# A nanobody against the transcriptional regulator YhcF

The target was YhcF, a DNA-binding transcriptional regulator of the GntR family from the Terrabacteria group. The nanobody's site spanned two helices and their neighboring loops near the target's N-terminus.

Target sequence: MLDLDGDLPIYQQIRDQVVAAIATGELAAGDALPSTRQLGADLAINFHTVSKAYDLLRSEGLIRINRKSGAVVRRDPNSGPVEAGIVDGWRIRLRALLAEAVAHGMSEADIRSHVESESRELRTTERAPR

Starting nanobody: QVQLQESGGGLVQAGGSLRLSCKASGITSSLAFNTWYRQAPGKERELVALIDRDGDTSTVDSVKGRFTISRDNVQNTVYLEMNNLKPEDTAVYYCNAFSLKRYENYWGQGTQVTVSS

Here is the predicted structure of the unmutated complex.
Amino acid sequence: MLDLDGDLPIYQQIRDQVVAAIATGELAAGDALPSTRQLGADLAINFHTVSKAYDLLRSEGLIRINRKSGAVVRRDPNSGPVEAGIVDGWRIRLRALLAEAVAHGMSEADIRSHVESESRELRTTERAPR
Amino acid sequence: QVQLQESGGGLVQAGGSLRLSCKASGITSSLAFNTWYRQAPGKERELVALIDRDGDTSTVDSVKGRFTISRDNVQNTVYLEMNNLKPEDTAVYYCNAFSLKRYENYWGQGTQVTVSS
């Protein structure tokens, strides 16, 4: 039961929250995620919904699935260079977002300013300032 | 840890409205989800509405269009606006917060909502 009129599907919300936790350092490579059944029970949702979120994360290279225990974080910002193919996929999604901004009349300067601000916030959340 | 305190429950006639509040205290920065659940007598607890850290929401079909979850990040308070209440909405309503980092659920004490016909 995930149907939304303008809301985000729960599997997308789960995927997005795990990605954000990895980006901010709340989760690190090697950290275990709860099993799909356990998280489903904890959130009172169908475990297939959690499984769909985890499948997205796995296909994106951010987690791997252990046979018995569920998912483990595979990469974090400290895991070295971006793997082949990731930038291409990311660039496609970025272009879609930029097109929305341009279509609504945002200037190049505004777009650059927002990207800089959002990127800075990800690096400073849950981490000590330099 | 996180402590949650619900308020706003009570007795209301069918068709009426209530606004539940869930005030959070403690360290809330690692919370991924805030959720309202309800439990009617003799029934299992069920999810009603959920809001994530980015403000995206999900609401179950049985209350869609009637109930709205929202959050005030300055006051650390999550709300459930309940409109057009029906006797079948009678239950104890619980707020919940979930931390992915700690893999922990935090629960409020519950607040009774009773809808008279």
């Amino acid at each position: 039961m995930l149907d939304l009129d303008g809301d985000l599907p729960i599997y997308q919300q789960i995927r997005d929250q795990v990605v954000a936790a990895i980006a901010t350092g709340e989760l690190a490579a090697g950290d275990a995620l709860p099993s799909t059944r356990q998280l489903g029970a904890d959130l009172a949702i169908n475990f297939h919904t959690v499984s769909k979120a985890y499948d997205l994360l796995r296909s994106e290279g951010l987690i791997r699935i252990n046979r018995k225990s569920g998912a483990v974080v595979r990469r974090d910002p400290n895991s070295g260079p971006v793997e082949a193919g990731i930038v291409d996929g990311w660039r496609i999604r970025l272009r879609a977002l930029l097109a929305e901004a341009v279509a609504h009349g945002m200037s190049e300067a505004d777009i650059r300013s927002h990207v800089e601000s959002e990127s800075r916030e990800l690096r400073t959340t849950e981490r000590a300032p330099r | 840890q996180v402590q949650l305190q619900e308020s706003g429950g009570g007795l209301v006639q069918a068709g009426g409205s209530l606004r539940l509040s869930c005030k959070a205290s403690g360290i809330t920065s690692s919370l991924a989800f805030n959720t309202w659940y309800r439990q009617a007598p003799g029934k299992e607890r069920e999810l009603v509405a959920l809001i994530d850290r980015d403000g995206d929401t999900s609401t179950v079909d049985s209350v869609k269009g009637r109930f709205t979850i929202s959050r005030d990040n300055v006051q650390n308070t999550v709300y459930l606006e309940m409109n057009n209440l029906k006797p079948e909405d009678t239950a104890v309503y619980y707020c919940n917060a979930f931390s992915l980092k700690r893999y922990e659920n935090y629960w409020g004490q519950g607040t009774q909502v009773t809808v008279s016909s």

Numbering runs sequentially along each chain, without an antibody scheme. Initially, CDR1 sat against target Q13, I14, Q17 and L43, CDR2 reached toward target D7 and L8, and CDR3 extended over target P34 to L43. All structures and effects on binding were computed, not measured.

## Round 1: F33N, D56S

With F33N in CDR1 and D56S in CDR2, predicted affinity fell steeply. Binder F33 had rested against target Q13, I14, Q17 and L43, and binder D56 against target L8 and Q13. The variant could not be placed reliably. Losing the ring's nonpolar cover was a plausible cause, though neither swap was isolated.

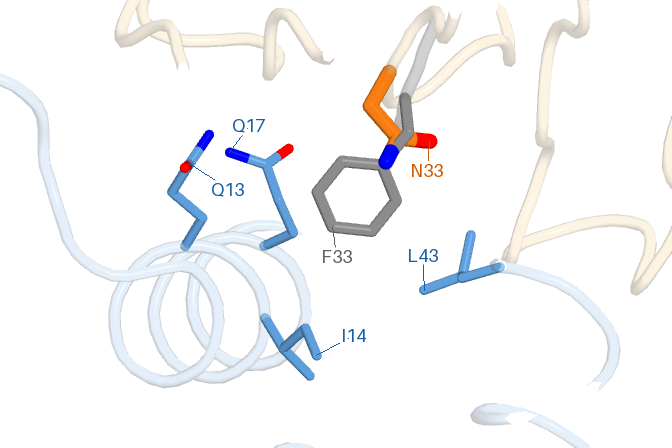
F33N laid onto the earlier pose near target Q13, I14, Q17 and L43, with the old side chain gray, the new one orange and target residues blue. Only one of the repeated predictions is pictured each time, with dashes for its possible hydrogen bonds; only those that persist from model to model count as bonds in the text.

## Round 2: S29I, D52Y, D56E, T59R

The calculation strongly disfavored S29I, D52Y, D56E and T59R together. Binder D52 had hydrogen-bonded to target Q13 and leaned on Q17, whereas binder S29 and T59 were peripheral. Tyrosine may have crowded those glutamines, but no dependable pose emerged to show it.

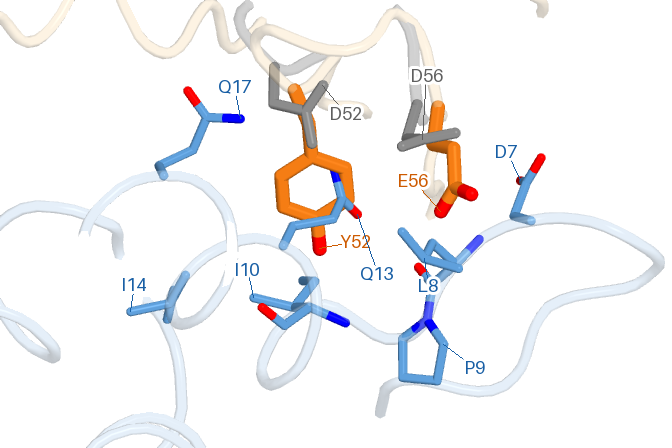
D52Y and D56E overlaid on the earlier pose, near target L8, Q13 and Q17.

## Round 3: S58I

S58I alone, in CDR2, was predicted to diminish binding greatly. The serine had hydrogen-bonded to the backbone of target L8 and touched I10. The variant's placement was uncertain, but isoleucine is bulkier and its side chain cannot hydrogen-bond, which probably suited this loop poorly.

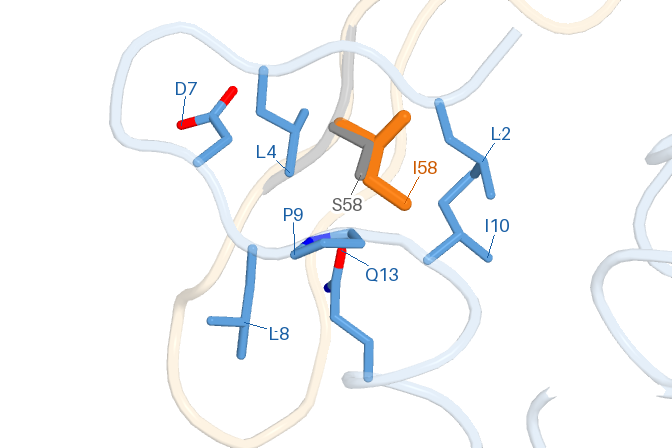
S58I superimposed on the earlier pose, beside target L8, P9 and I10.

## Round 4: S30K, D52T, T57N, T59Y

Combining S30K, D52T, T57N and T59Y was predicted to be very harmful. Binder D52 and T57 had hydrogen-bonded to target Q13 and D7 respectively, while the other two residues only grazed the surface. Either bond might have been disrupted, but the model offered no trustworthy complex.

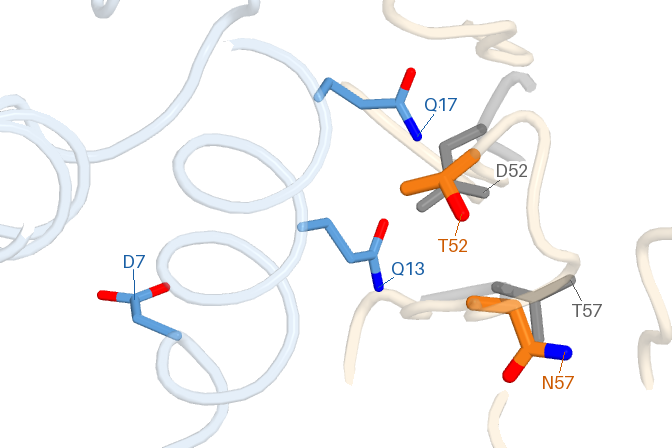
T57N and D52T with target D7, Q13 and Q17.

## Round 5: F33L, D56N, T57V, Y103L

Predicted affinity dropped sharply with F33L, D56N, T57V and Y103L. Binder Y103 in CDR3 had lain against target P34, Q38 and D42, hydrogen-bonding to the last. The set removed that ring, the F33 ring and the T57 hydroxyl. No clear binding mode remained, and blame could not be assigned.

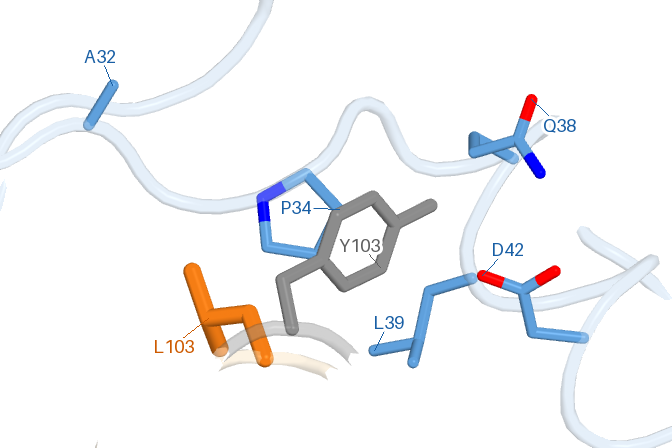
Y103L laid onto the earlier pose, near target P34, Q38 and D42.

## Round 6: D56Y

D56Y was predicted to boost binding. Like the aspartate, the tyrosine contacted target L8 and Q13, although its backbone lost a hydrogen bond to Q13. A broad ring probably covered the leucine better, and shedding a negative charge beside an acidic loop may have helped. This became the best design so far.

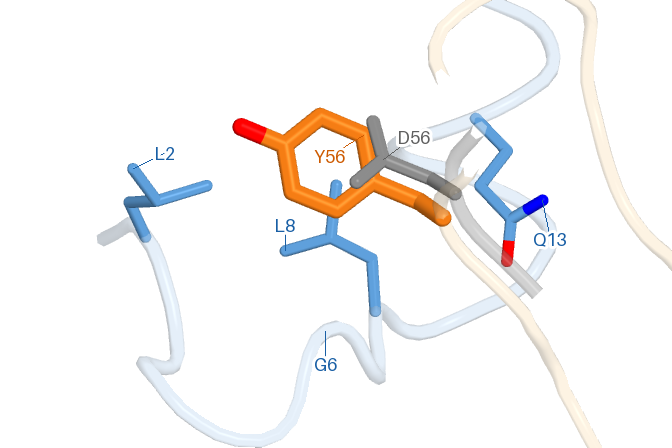
D56Y beside target L2, G6, L8 and Q13.

## Round 7: R53G, S58N, F98L, N105Q

With R53G, S58N, F98L and N105Q, predicted affinity rose. In CDR2, R53G gave up a salt bridge to target E26 but gained backbone hydrogen bonds to target Q17 and R130. Binder S58 had by now only contacted target I10; asparagine kept that contact and hydrogen-bonded to target Q13 and the L8 backbone.

In CDR3, L98 merely brushed target L39 and L43, where phenylalanine had fitted closely, while the longer Q105 reached a hydrogen bond with target D42. Elsewhere, binder S30 gained bonds to target E26 and R127, and binder Y37 switched from the target's L43 backbone to that of D42, though binder T57 and Y103 each lost a bond. The new polar contacts may have outweighed the losses, but no single swap could be credited. All four were carried forward.

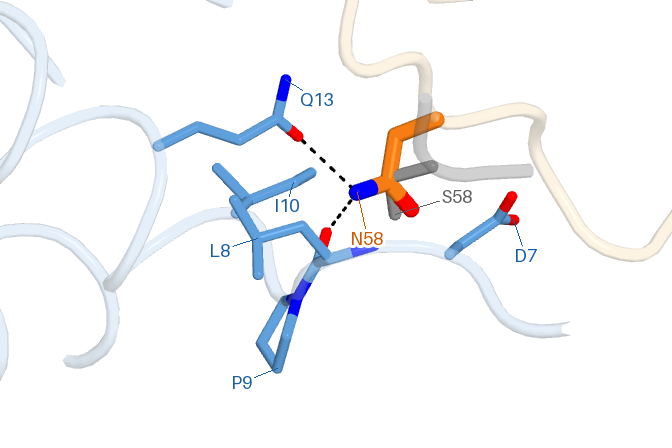
S58N with target L8, I10 and Q13.

## Round 8: L31G, D52Y, K101I, Y103Q

L31G, D52Y, K101I and Y103Q were heavily disfavored by the calculation. Binder L31 and K101 had made only glancing contact, but D52 had bonded to target Q13, and Y103 had covered target P34, Q38, L39 and D42. The latter two swaps seemed the likelier causes, although the variant's pose was unresolved.

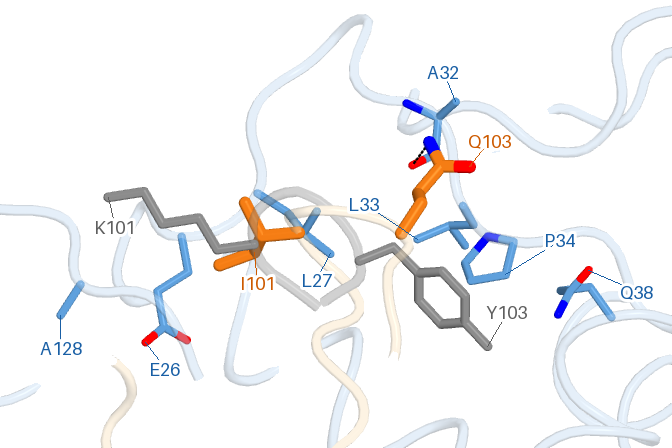
Y103Q and K101I near target E26, L27, P34 and Q38.

## Round 9: S99V

S99V in CDR3 left predicted affinity about the same. Neither side chain touched the target consistently, which fitted the flat result. Binder S30 traded a hydrogen bond with target E26 for simple contact. The swap was not retained in this round.

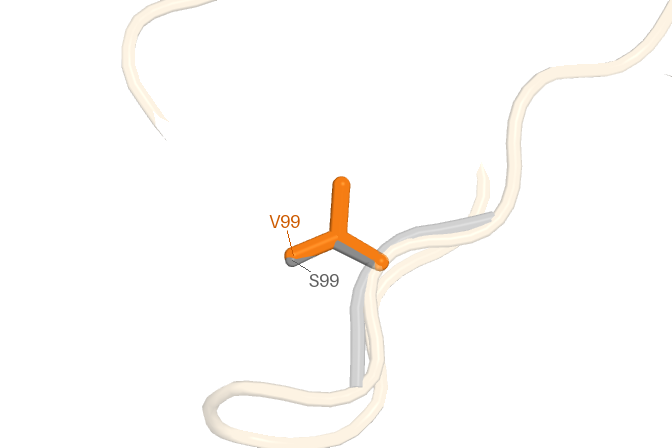
S99V, with no target residue close enough to draw.

## Round 10: S29D

S29D in CDR1 was predicted to be harmless, but no help. Serine had skimmed target E26, and aspartate sat near the similarly negative target E126. Any repulsion apparently mattered little at this edge. The best design so far kept its serine.

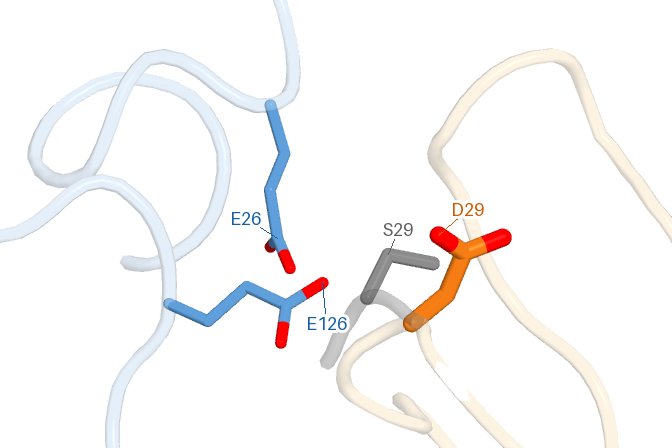
S29D with target E26 and E126.

## Round 11: L50K, D54G, G55D, Y103W

A large fall in predicted affinity followed L50K, D54G, G55D and Y103W. The swaps removed the side chains through which binder D54 and Y103 had bonded to target Q17 and D42. They also added charges at lightly contacting positions, including lysine near target I10. Without a credible pose, these effects could not be separated.

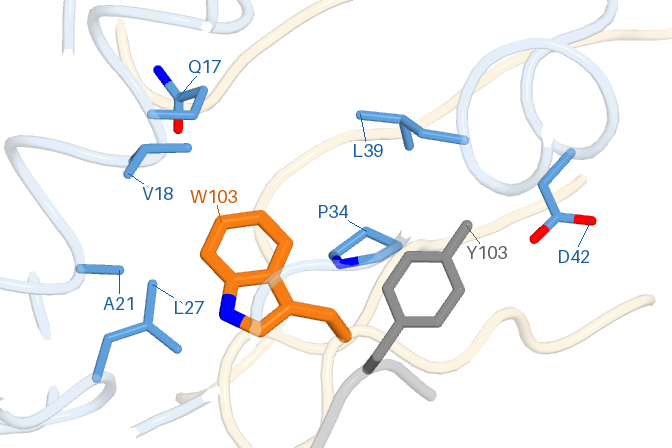
Y103W overlaid on the earlier pose, near target P34, L39 and D42.

## Round 12: L50Y

The calculation disfavored L50Y in CDR2. Tyrosine pressed against target I10 and Q13, which leucine had hardly reached. However, binder Y37 lost contact with target L43, and binder S30 and G53 lost hydrogen bonds to the target's C-terminal tail. The extra bulk may have shifted the nanobody's seating.

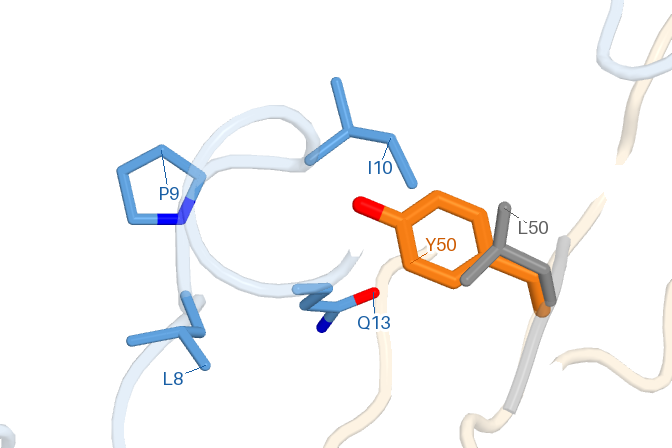
L50Y beside target L8, P9, I10 and Q13.

## Round 13: S29N, F33Y

Pairing S29N with F33Y was predicted to diminish binding severely. The variant had no reliable placement. Since binder position 29 had tolerated aspartate, suspicion fell on F33Y, whose added hydroxyl may have lacked room or a polar partner near target I14 and L43.

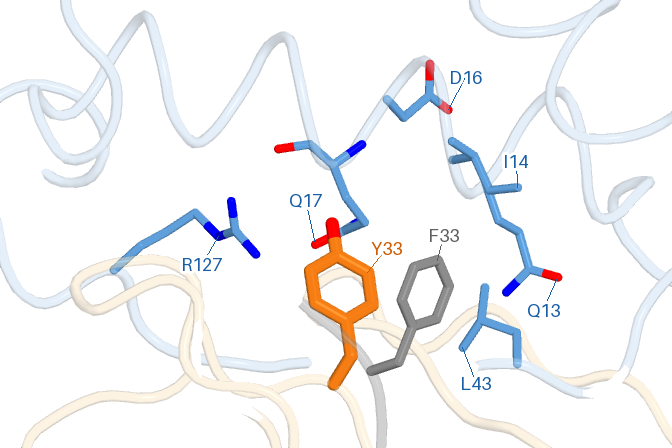
F33Y laid onto the earlier pose, among target Q13, I14, Q17 and L43.

## Round 14: S30R, S99V

S30R and S99V together were predicted to be helpful. Binder S30 had hydrogen-bonded to target E26 and the R127 backbone; arginine instead lay against E26 and bonded to target Q17. Binder V99 still made no steady contact and had been neutral alone, so arginine's long reach was the likelier source of the gain. Contact with target I10 also passed from binder N58 to L50. Both swaps entered the best design so far.

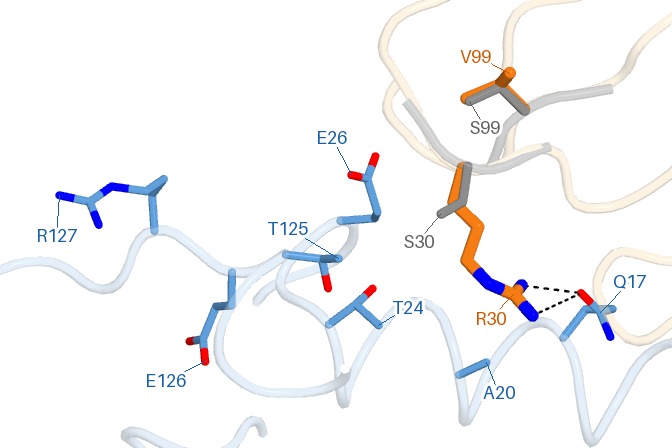
S30R and S99V, with target Q17, A20, T24 and E26.

## Round 15: L50A

Predicted affinity fell dramatically with L50A. Leucine had been nestled against target L2 and I10, whereas alanine made no lasting contact, and binder D52 also lost its packing against target Q13. Together with the tyrosine result, this suggested a nonpolar space sized for leucine.

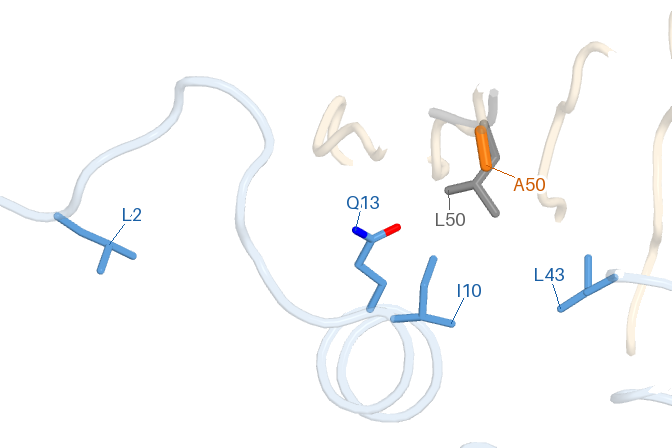
L50A with target L2, I10, Q13 and L43.

## Round 16: S29P, F33N, N58T, Y103H

The set S29P, F33N, N58T and Y103H was predicted to be highly harmful. It replaced two broadly contacting rings and the amide that had bonded to the backbone of target L8, while proline may have constrained CDR1. No convincing complex was modelled, so the cause stayed open.

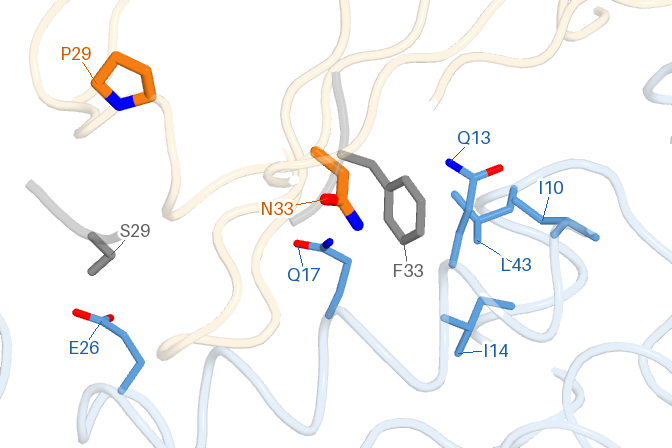
F33N and S29P superimposed on the earlier pose, near target I14, Q17, E26 and L43.

## Round 17: T59S

T59S in CDR2 made essentially no difference to predicted binding. Threonine's backbone had hydrogen-bonded to that of target D3, while serine held no steady contact. That bond apparently contributed little, and the swap was not kept.

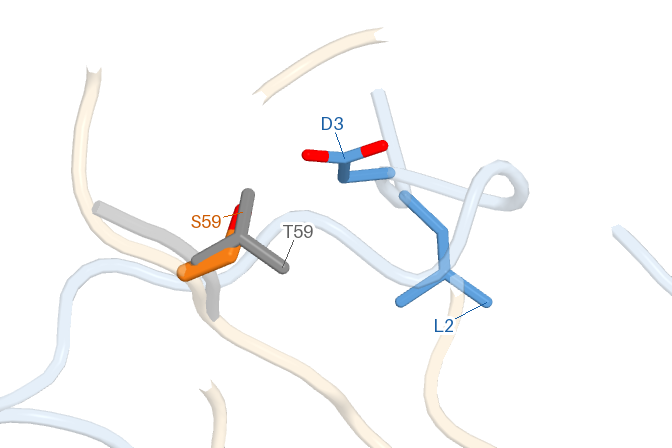
T59S beside target L2 and D3.

## The final design

The best design overall came from round 14 and carried S30R, R53G, D56Y, S58N, F98L, S99V and N105Q. Its predicted binding was far better than the starting nanobody's, and its interface was confidently modelled.

Final nanobody: QVQLQESGGGLVQAGGSLRLSCKASGITSRLAFNTWYRQAPGKERELVALIDGDGYTNTVDSVKGRFTISRDNVQNTVYLEMNNLKPEDTAVYYCNALVLKRYEQYWGQGTQVTVSS

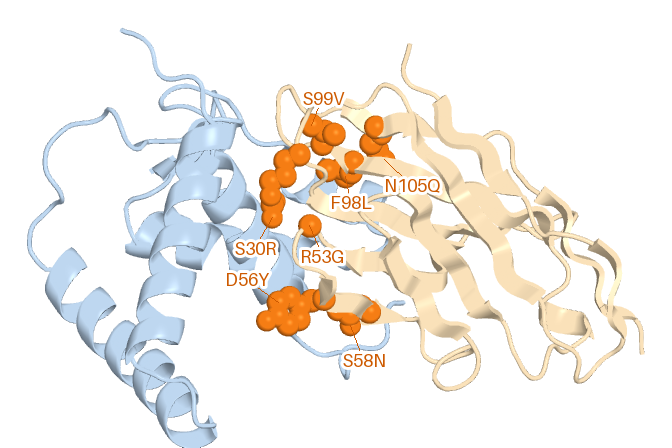
The final complex, with the target pale blue, the binder pale orange and side chains that differ from the start as orange spheres.

## What this target wants from a binder

The predictions favored a mix of rings and well-sized nonpolar side chains. Single swaps supported binder Y56 against target L8 and Q13, and binder L50 against target L2 and I10. Binder F33, over target I14 and L43, and binder Y103, spanning target P34 to D42, also appeared important, although they were only ever changed alongside other residues.

Around these, the favored designs supplied hydrogen bonds: binder D52 to target Q13; binder R30, D54 and the G53 backbone to target Q17; binder N58 to the target L8 backbone; and binder Y103 and Q105 to target D42. Binder positions 29, 59 and 99 tolerated the single swaps tried.

The calculations argued against isoleucine at binder position 58, against shrinking L50 to alanine or enlarging it to tyrosine and, less directly, against replacing binder F33, D52 or Y103.